Designing a minibinder for a Marinomonas sulfurtransferase

The binder covers a surface of helices and adjoining loops on a TusA-related sulfurtransferase from Marinomonas, where nonpolar side chains lie among charged ones.

Target sequence: MLPIDTTEYDVFIDALEDRCPMPLLKTKMALTKMSMNGRLCIVASDEGSMKDIPRYIEMSEYIMEQSQIIDGVYMFVIRKGDV

Starting binder, 93 residues: QKRFYFSENDEDMKEFLIEFLKLIIELIKKLKKKFPDYQEELDKYEKQAEKLLKKKIDPEDLEDQFQKVMDLFEDFLDFYDKNLAAKFFKMKQ

Here is the predicted structure of the unmutated complex.
């Protein structure tokens, strides 16, 4: 739905049809496999995920670079590593 | 918070449940390092998650077990919101 240039990210996750906790699990599994300084973008629509993913990143050493909500779609950009 | 249908394969559903419990335990351990003063309370959530992780899961019980894991996760996140998130807010002010 949103025009997202997925070529900007090392991993893109389309979780728009997923329910809690699948967007969070997909984020965790992708971050585990990613190279340091890689960037993950995930989109989701589940309202539980709006809180779960930011709380997970806050508890972690990963970096939330972007957090947006547009027309019920949540977009998170997360980097694995230092700024 | 009702049941999710993940897969027709019970082994895939069991695998997801195990990975979710491991995620919960990982989060608790990170918080214990960050908030040593809350270690006793965080230990209680960790022990509950480990107990659920050790439980044998029959296919007939998968939905019930998933609900128990979701309840634990929500209880843990509610604790975080009420006790630990506010500490970050006070530090920023």
């Amino acid at each position: 739905m949103l025009p997202i240039d997925t070529t900007e990210y090392d991993v893109f996750i389309d979780a728009l049809e997923d329910r809690c906790p699948m967007p969070l699990l997909k984020t965790k599994m992708a971050l585990t496999k990613m190279s340091m300084n890689g960037r993950l973008c995930i989109v989701a629509s589940d309202e539980g995920s709006m809180k779960d993913i930011p709380r997970y990143i806050e508890m972690s050493e990963y970096i939330m670079e972007q957090s947006q909500i547009i027309d019920g779609v949540y977009m998170f950009v997360i980097r694995k590593g230092d700024v | 918070q009702k049941r999710f249908y993940f897969s027709e394969n019970d082994e895939d559903m069991k695998e997801f449940l195990i990975e979710f419990l491991k995620l919960i335990i990982e989060l608790i351990k990170k918080l214990k390092k960050k908030f040593p003063d809350y270690q006793e309370e965080l230990d209680k959530y960790e022990k509950q998650a480990e107990k659920l992780l050790k439980k044998k899961i029959d296919p007939e019980d998968l939905e019930d077990q998933f609900q128990k894991v979701m309840d634990l996760f929500e209880d843990f996140l509610d604790f975080y919101d009420k006790n630990l998130a506010a500490k970050f807010f006070k530090m920023k002010q």

All structures and outcomes here come from computational prediction of the interface, not from measurement. Each step swaps binder residues in the baseline, the best design so far. The first baseline has no reliably predicted placement on the target.

1. Is Leu27Asp/Leu31Met tolerated without loss of affinity? No, predicted affinity falls. Both swaps are in the binder's first helix, and one replaces a nonpolar side chain with a charge. Neither design settles on the target, so contacts cannot explain the decline. The baseline stays.

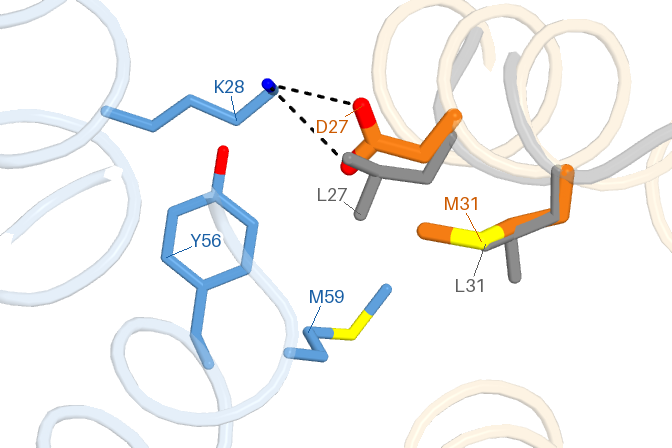
Leu27Asp/Leu31Met near target Lys28, Tyr56 and Met59, with old side chains in gray, new ones in orange and target residues in blue. The close-ups each come from a single predicted structure, whose polar contacts are dashed; the text counts only contacts that most of the models share.

2. Does Phe16Trp/Glu26Trp/Phe73Val/Leu77Glu strengthen binding? No, modelled binding gets weaker. The first helix gains bulky rings, while the third loses nonpolar surface. The binder's position remains uncertain, leaving no contacts to interpret, and the swaps are dropped.

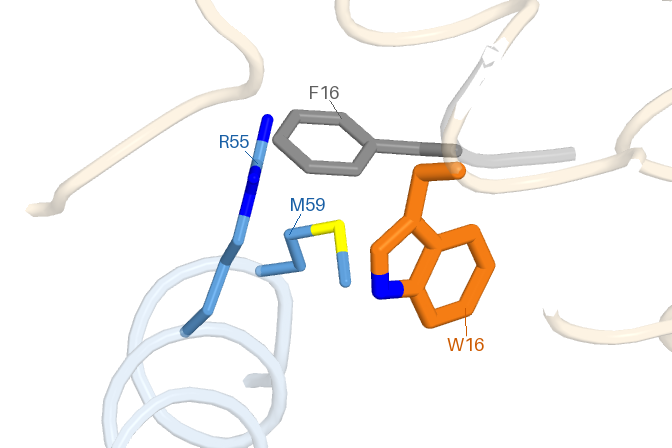
Phe16Trp near target Arg55 and Met59.

3. If we introduce Glu8Tyr, should we expect the binder to improve? Yes, improvement is expected. The binder now takes a defined position, with Tyr8, in a loop, hydrogen-bonding to target Asp18 and Lys26 and resting against target Met22. Tyrosine offers both a hydroxyl and a nonpolar ring, which probably suits this mixed patch better than a carboxylate near Asp18. This becomes the baseline.

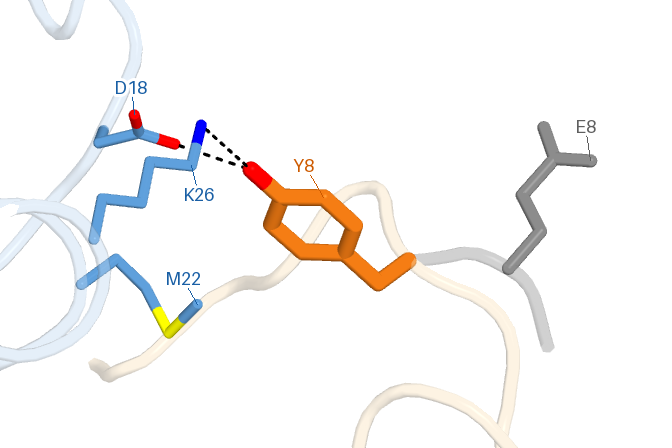
Glu8Tyr with target Asp18, Met22 and Lys26.

4. With Phe76Leu/Tyr80Met/Asp81Phe/Phe88Ile, is binding tightened or loosened? Greatly loosened, by the look of the prediction. In the baseline's third helix, the rings at 76, 80 and 88 lie against target Met59, and Asp81 forms a salt bridge with target Arg55. The variant has no dependable placement, plausibly because it removes the rings and the charge pair together. It is discarded.

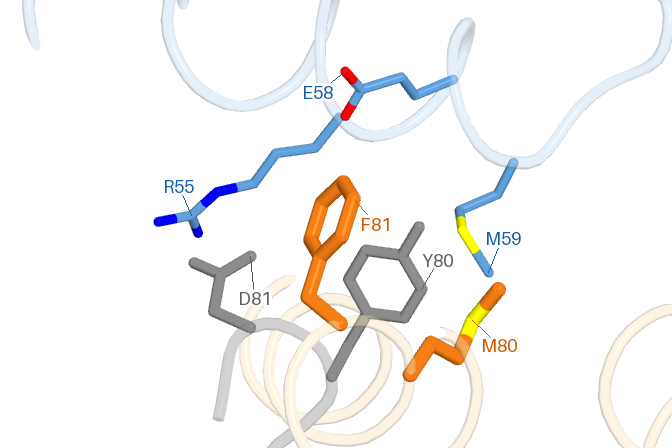
Asp81Phe and Tyr80Met with target Arg55, Glu58 and Met59.

5. Is the interaction likely to be reinforced by Lys2Met/Tyr5Phe/Phe20Leu/Leu77Glu? No, it is likely badly undermined, and the binder's placement becomes uncertain. Binder Phe20 had covered target Pro21 and Leu25, and Leu77 had brushed target Asp52, Arg55 and Met59, while positions 2 and 5 made little or no contact. A lost ring or a new acid near Asp52 could be responsible, but neither is tested alone. The baseline stands.

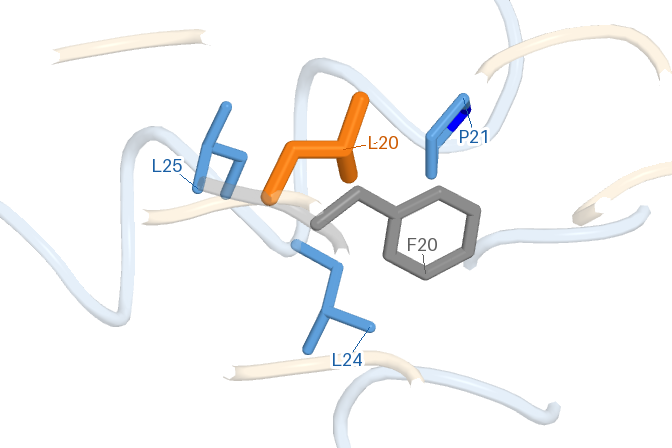
Phe20Leu with target Pro21, Leu24 and Leu25.

6. Is Phe73His tolerated without loss of affinity? No, computed affinity drops. Phe73, in the third helix, sits against target Leu24 and Asp52, and with histidine the binder no longer docks convincingly. This baseline may depend on the larger, more nonpolar ring, so phenylalanine stays.

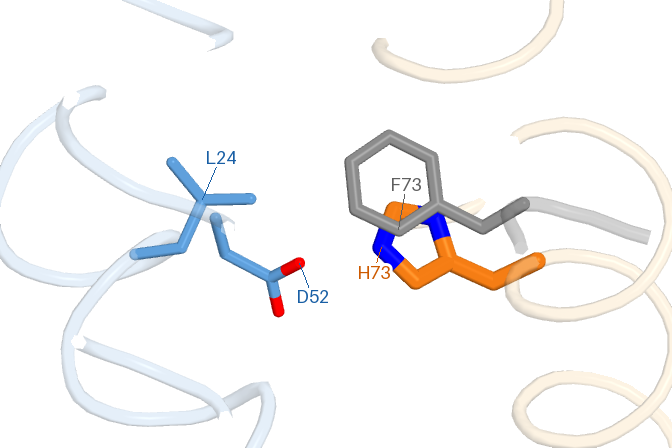
Phe73His with target Leu24 and Asp52.

7. Does Leu23Tyr/Phe76Val/Asp81Trp/Lys92Tyr strengthen binding? No, predicted binding gets much weaker. Binder Leu23 had touched target Lys28 and Tyr56, Phe76 had met target Met59, Asp81 had paired with target Arg55, and Lys92 had hydrogen-bonded to the backbone of target Glu58. No trustworthy placement survives, and the blame cannot be divided. The set is dropped.

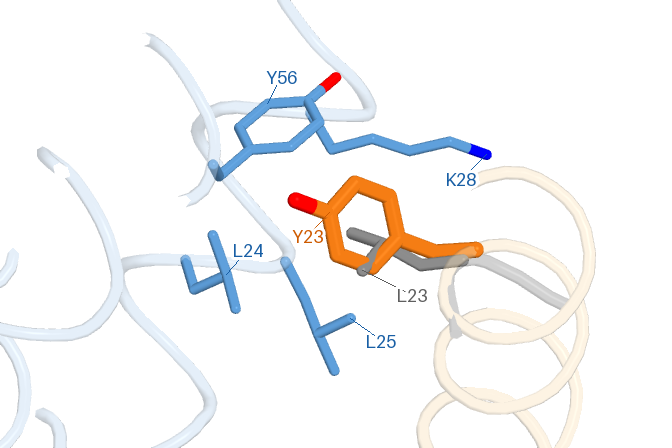
Leu23Tyr, overlaid on the earlier complex, with target Leu24, Leu25, Lys28 and Tyr56.

8. If we introduce Phe88Tyr, should we expect the binder to improve? No, expect no meaningful change. The ring, late in the third helix, still lies against target Met59, and its new hydroxyl reaches that residue's backbone. Binder Phe73 meanwhile loses touch with target Asp52, perhaps offsetting the hydrogen bond. The baseline is unchanged.

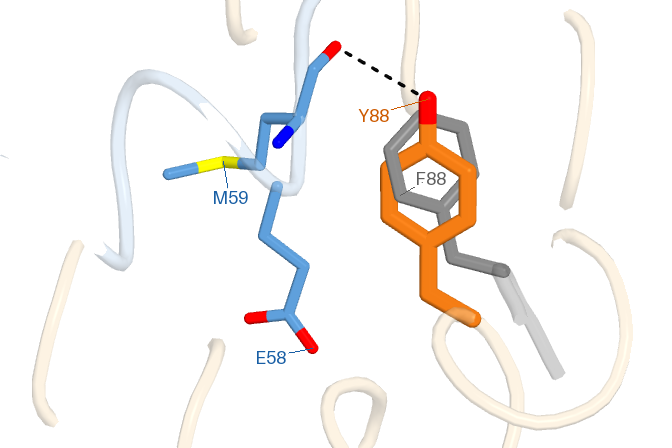
Phe88Tyr with target Glu58 and Met59.

9. With Met13Leu/Ala85Arg, is binding tightened or loosened? Much tightened, according to the model. Position 13 has no lasting target contact either way. Arg85, in the third helix, reaches where alanine could not, forming a salt bridge with target Glu58 and lying along target Arg55 despite their like charges. Binder Phe16, Leu23 and Leu31 also gain contacts with target Leu25, Leu24 and Met59 respectively, while Asp81 loses its packing against target Arg55. The new bridge is a plausible cause, though it is not isolated. Both swaps are carried forward.

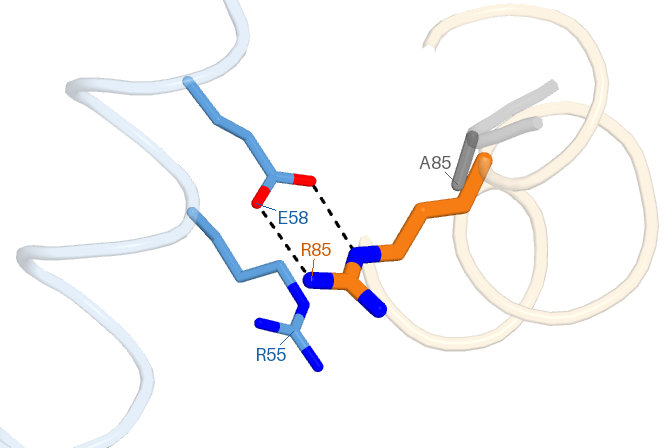
Ala85Arg with target Arg55 and Glu58.

10. Is the interaction likely to be reinforced by Leu77Ile? No, it is likely left as is. Either side chain leans from the third helix against target Arg55, suggesting that this contact is indifferent to the change in branching. Leucine stays.

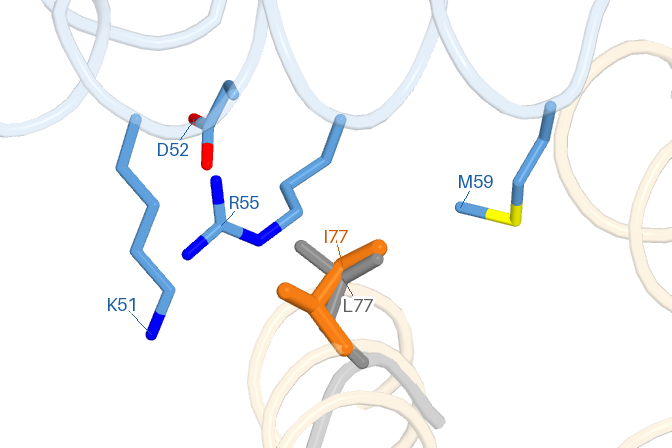
Leu77Ile with target Lys51, Asp52, Arg55 and Met59.

11. Is Phe4Trp/Glu19Asp/Phe88Tyr/Phe89Asp tolerated without loss of affinity? No, predicted affinity falls sharply, and the binder has no settled position. Binder Phe4 had rested on the target's loop at Arg19, Cys20 and Pro21, binder Glu19 had paired with target Lys28, and Phe88 and Phe89 had touched target Glu58. Tyr88 was harmless earlier, so suspicion falls on the bulkier ring at 4, the shorter acid at 19 or the new acid near Glu58. None is kept.

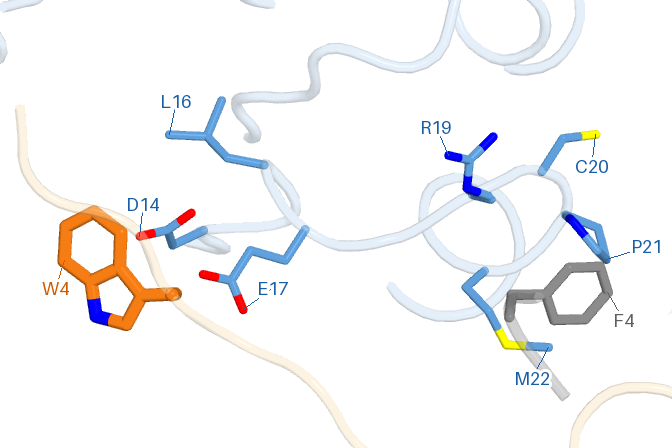
Phe4Trp, overlaid on the earlier complex, with target residues including Arg19, Cys20 and Pro21.

12. Does Glu15Val/Gln48Lys/Phe73His/Phe88Tyr strengthen binding? Yes, it strengthens modelled binding. Tyr88 hydrogen-bonds to the backbone of target Met59, but His73 only grazes target Leu24 and Asp52, and binder Met70 leaves target Cys20. Position 15 just skims target Met29 either way, and 48 has no stable contact. The contacts do not readily explain the gain, since Tyr88 alone was neutral and His73 alone was harmful in an earlier baseline. All four swaps join the baseline.

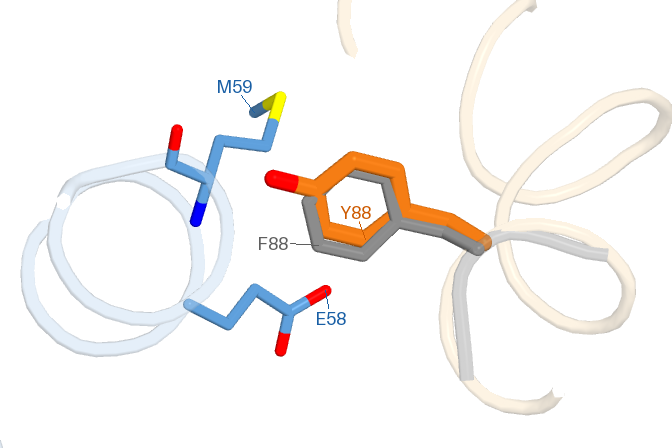
Phe88Tyr with target Glu58 and Met59.

13. If we introduce Leu23Ile, should we expect the binder to improve? No, expect a decline. Isoleucine, in the first helix, still meets target Lys28 and Tyr56 but loses target Leu24, and binder Glu19 slips off target Met29. Branching closer to the backbone seems to fit this site less well, so leucine stays.

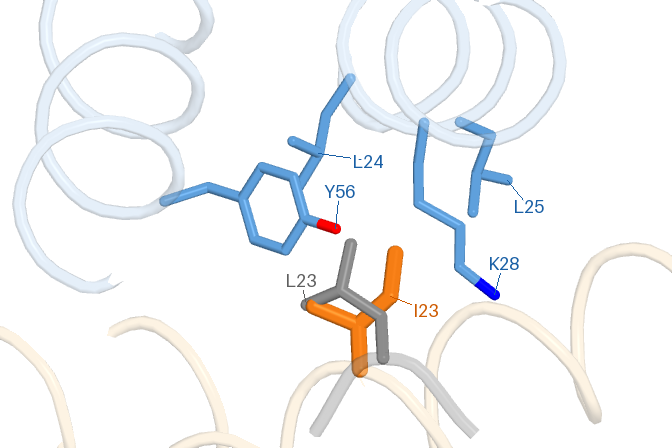
Leu23Ile with target Leu24, Leu25, Lys28 and Tyr56.

14. With His73Phe/Tyr88Leu, is binding tightened or loosened? Seemingly neither, in the prediction. Phe73 restores fuller contact with target Leu24 and Asp52, while Leu88 still touches target Met59 but cannot hydrogen-bond to its backbone. A gain and a loss may cancel, or both may be small. The baseline holds.

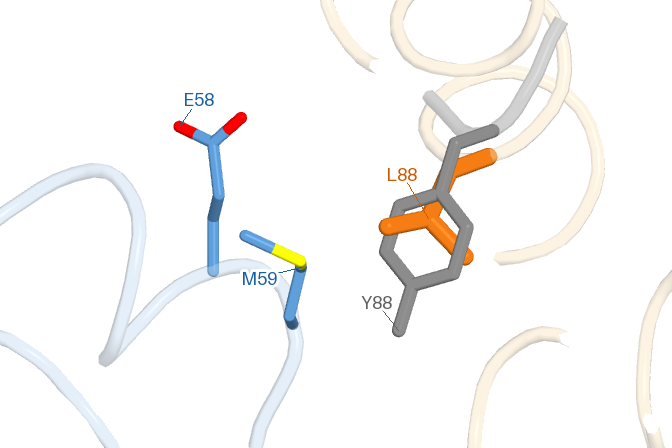
Tyr88Leu with target Glu58 and Met59.

15. Is the interaction likely to be reinforced by Tyr5Phe/Phe20Tyr/Phe66Met/His73Trp? Yes, it is likely reinforced. Trp73 lies against target Leu24 and Asp52 and hydrogen-bonds to the latter, combining a broad nonpolar face with a donor. Binder Tyr20 keeps the contacts with target Pro21 and Leu25, Met66 touches that proline more lightly than phenylalanine did, and position 5 still has no lasting contact. Binder Met70 regains target Cys20. Tryptophan is an appealing explanation, but the credit belongs to the whole set, which becomes the baseline.

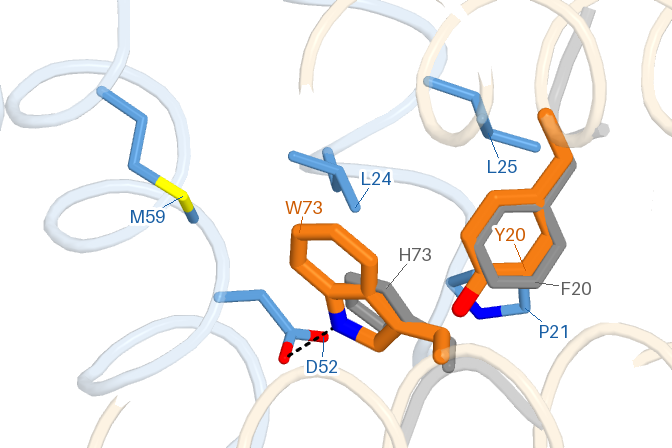
Phe20Tyr and His73Trp with target Pro21, Leu24, Leu25 and Asp52.

16. Is Leu23Tyr tolerated without loss of affinity? No, much of the predicted affinity is lost. Tyrosine keeps target Lys28 and Tyr56 but loses target Leu24. Binder Glu19, Leu27 and Trp73 also part from target Met29, Tyr56 and Leu24 respectively, although Phe5 gains target Met22. The ring probably props the surfaces apart. With isoleucine also faring worse, this site appears to need leucine's shape, and leucine remains.

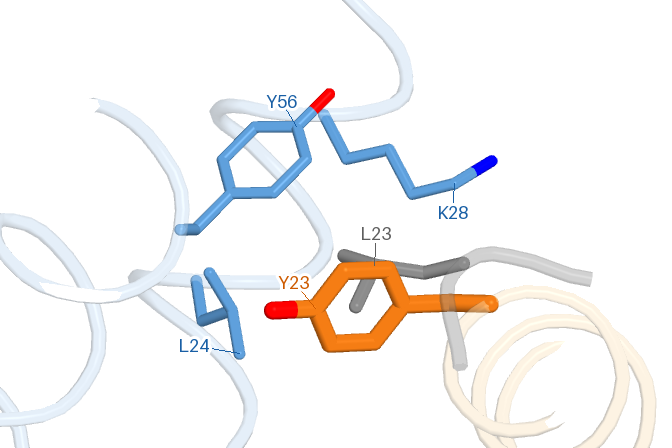
Leu23Tyr with target Leu24, Lys28 and Tyr56.

17. Does Phe4Asn/Glu19Val/Tyr20Leu/Lys54Ala strengthen binding? No, computed binding gets weaker. Binder Val19 touches target Leu25 and Met29 but gives up the salt bridge to target Lys28, which binder Glu26 takes over. Leu20 still meets target Pro21 and Leu25 with a smaller surface, Asn4 loses a faint contact with the target's loop, and position 54 has no steady contact either way. The lost rings or the relocated bridge may account for the decline. The swaps are dropped.

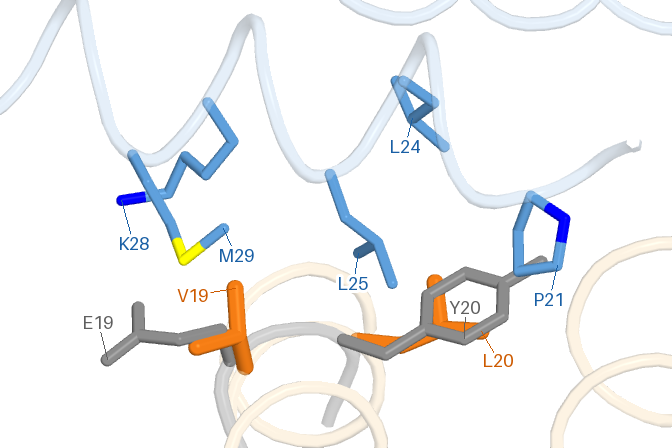
Tyr20Leu and Glu19Val with target Pro21, Leu24, Leu25, Lys28 and Met29.

18. If we introduce Leu27Tyr, should we expect the binder to improve? No, expect a decline. Leucine in the first helix touches both target Tyr56 and Met59, whereas tyrosine keeps only Met59. Binder Trp73, Phe76 and Tyr80 lose their packing against target Asp52, Met59 and Glu58 respectively, suggesting that the extra bulk disturbs the third helix's fit. Leucine stays.

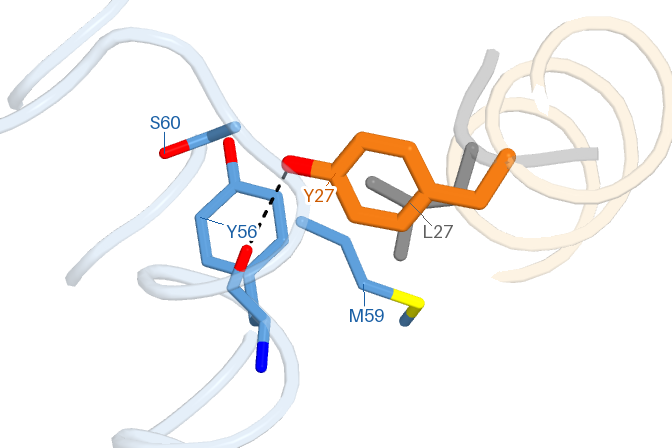
Leu27Tyr with target Tyr56, Met59 and Ser60.

19. With Lys2His, is binding tightened or loosened? Seemingly neither, as modelled. Neither side chain at this loop position holds a contact with the target, which probably explains the indifference. The swap is not kept.

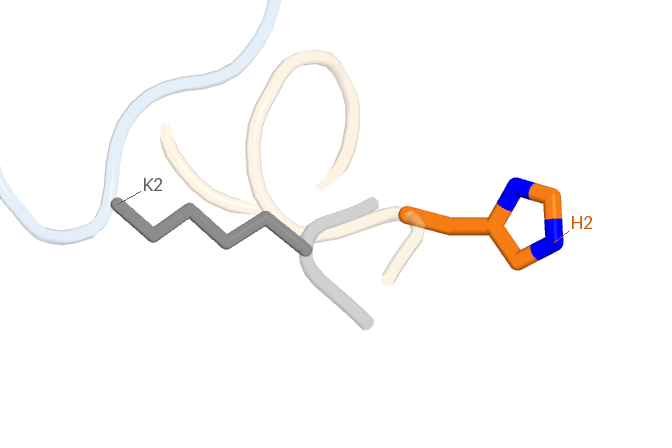
Lys2His, with no target residue close enough to draw.

The best design overall comes from step 15 and includes the swaps retained from steps 3, 9 and 12. Its interface is confidently modelled, and it is predicted to bind far better than the start.

Final binder: QKRFFFSYNDEDLKVFLIEYLKLIIELIKKLKKKFPDYQEELDKYEKKAEKLLKKKIDPEDLEDQMQKVMDLWEDFLDFYDKNLRAKYFKMKQ

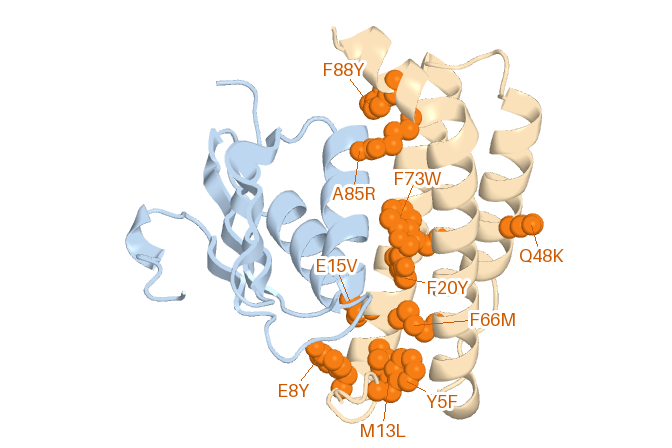
The whole final complex, with the target in pale blue, the binder in pale orange and side chains that differ from the start as orange spheres.

The predictions favor a binder that covers the target's nonpolar patches and pairs with the surrounding charges. Tyrosine at binder position 8, the only swap to improve the design alone, serves target Asp18 and Met22. The first helix carries rings at 16 and 20 over target Leu25, glutamate at 19 for target Lys28, and leucines at 23, 27 and 31 along target Leu24, Tyr56 and Met59.

In the third helix, the favored design has tryptophan at 73 for target Leu24 and Asp52, and rings at 76, 80 and 88 around target Met59, though 88 accepts some variation. Leucine or isoleucine serves at 77. Binder Asp78 pairs with target Lys51, Asp81 with target Lys51 and Arg55, and Arg85 with target Glu58. Much of this support comes from grouped swaps or final contacts alone.

The predictions most clearly discourage tyrosine at binder positions 23 and 27 and isoleucine at 23. Less certainly, they argue against acids at 27, 77 or 89, and against giving up the rings at 20, 76 and 80 or the acids at 19 and 81.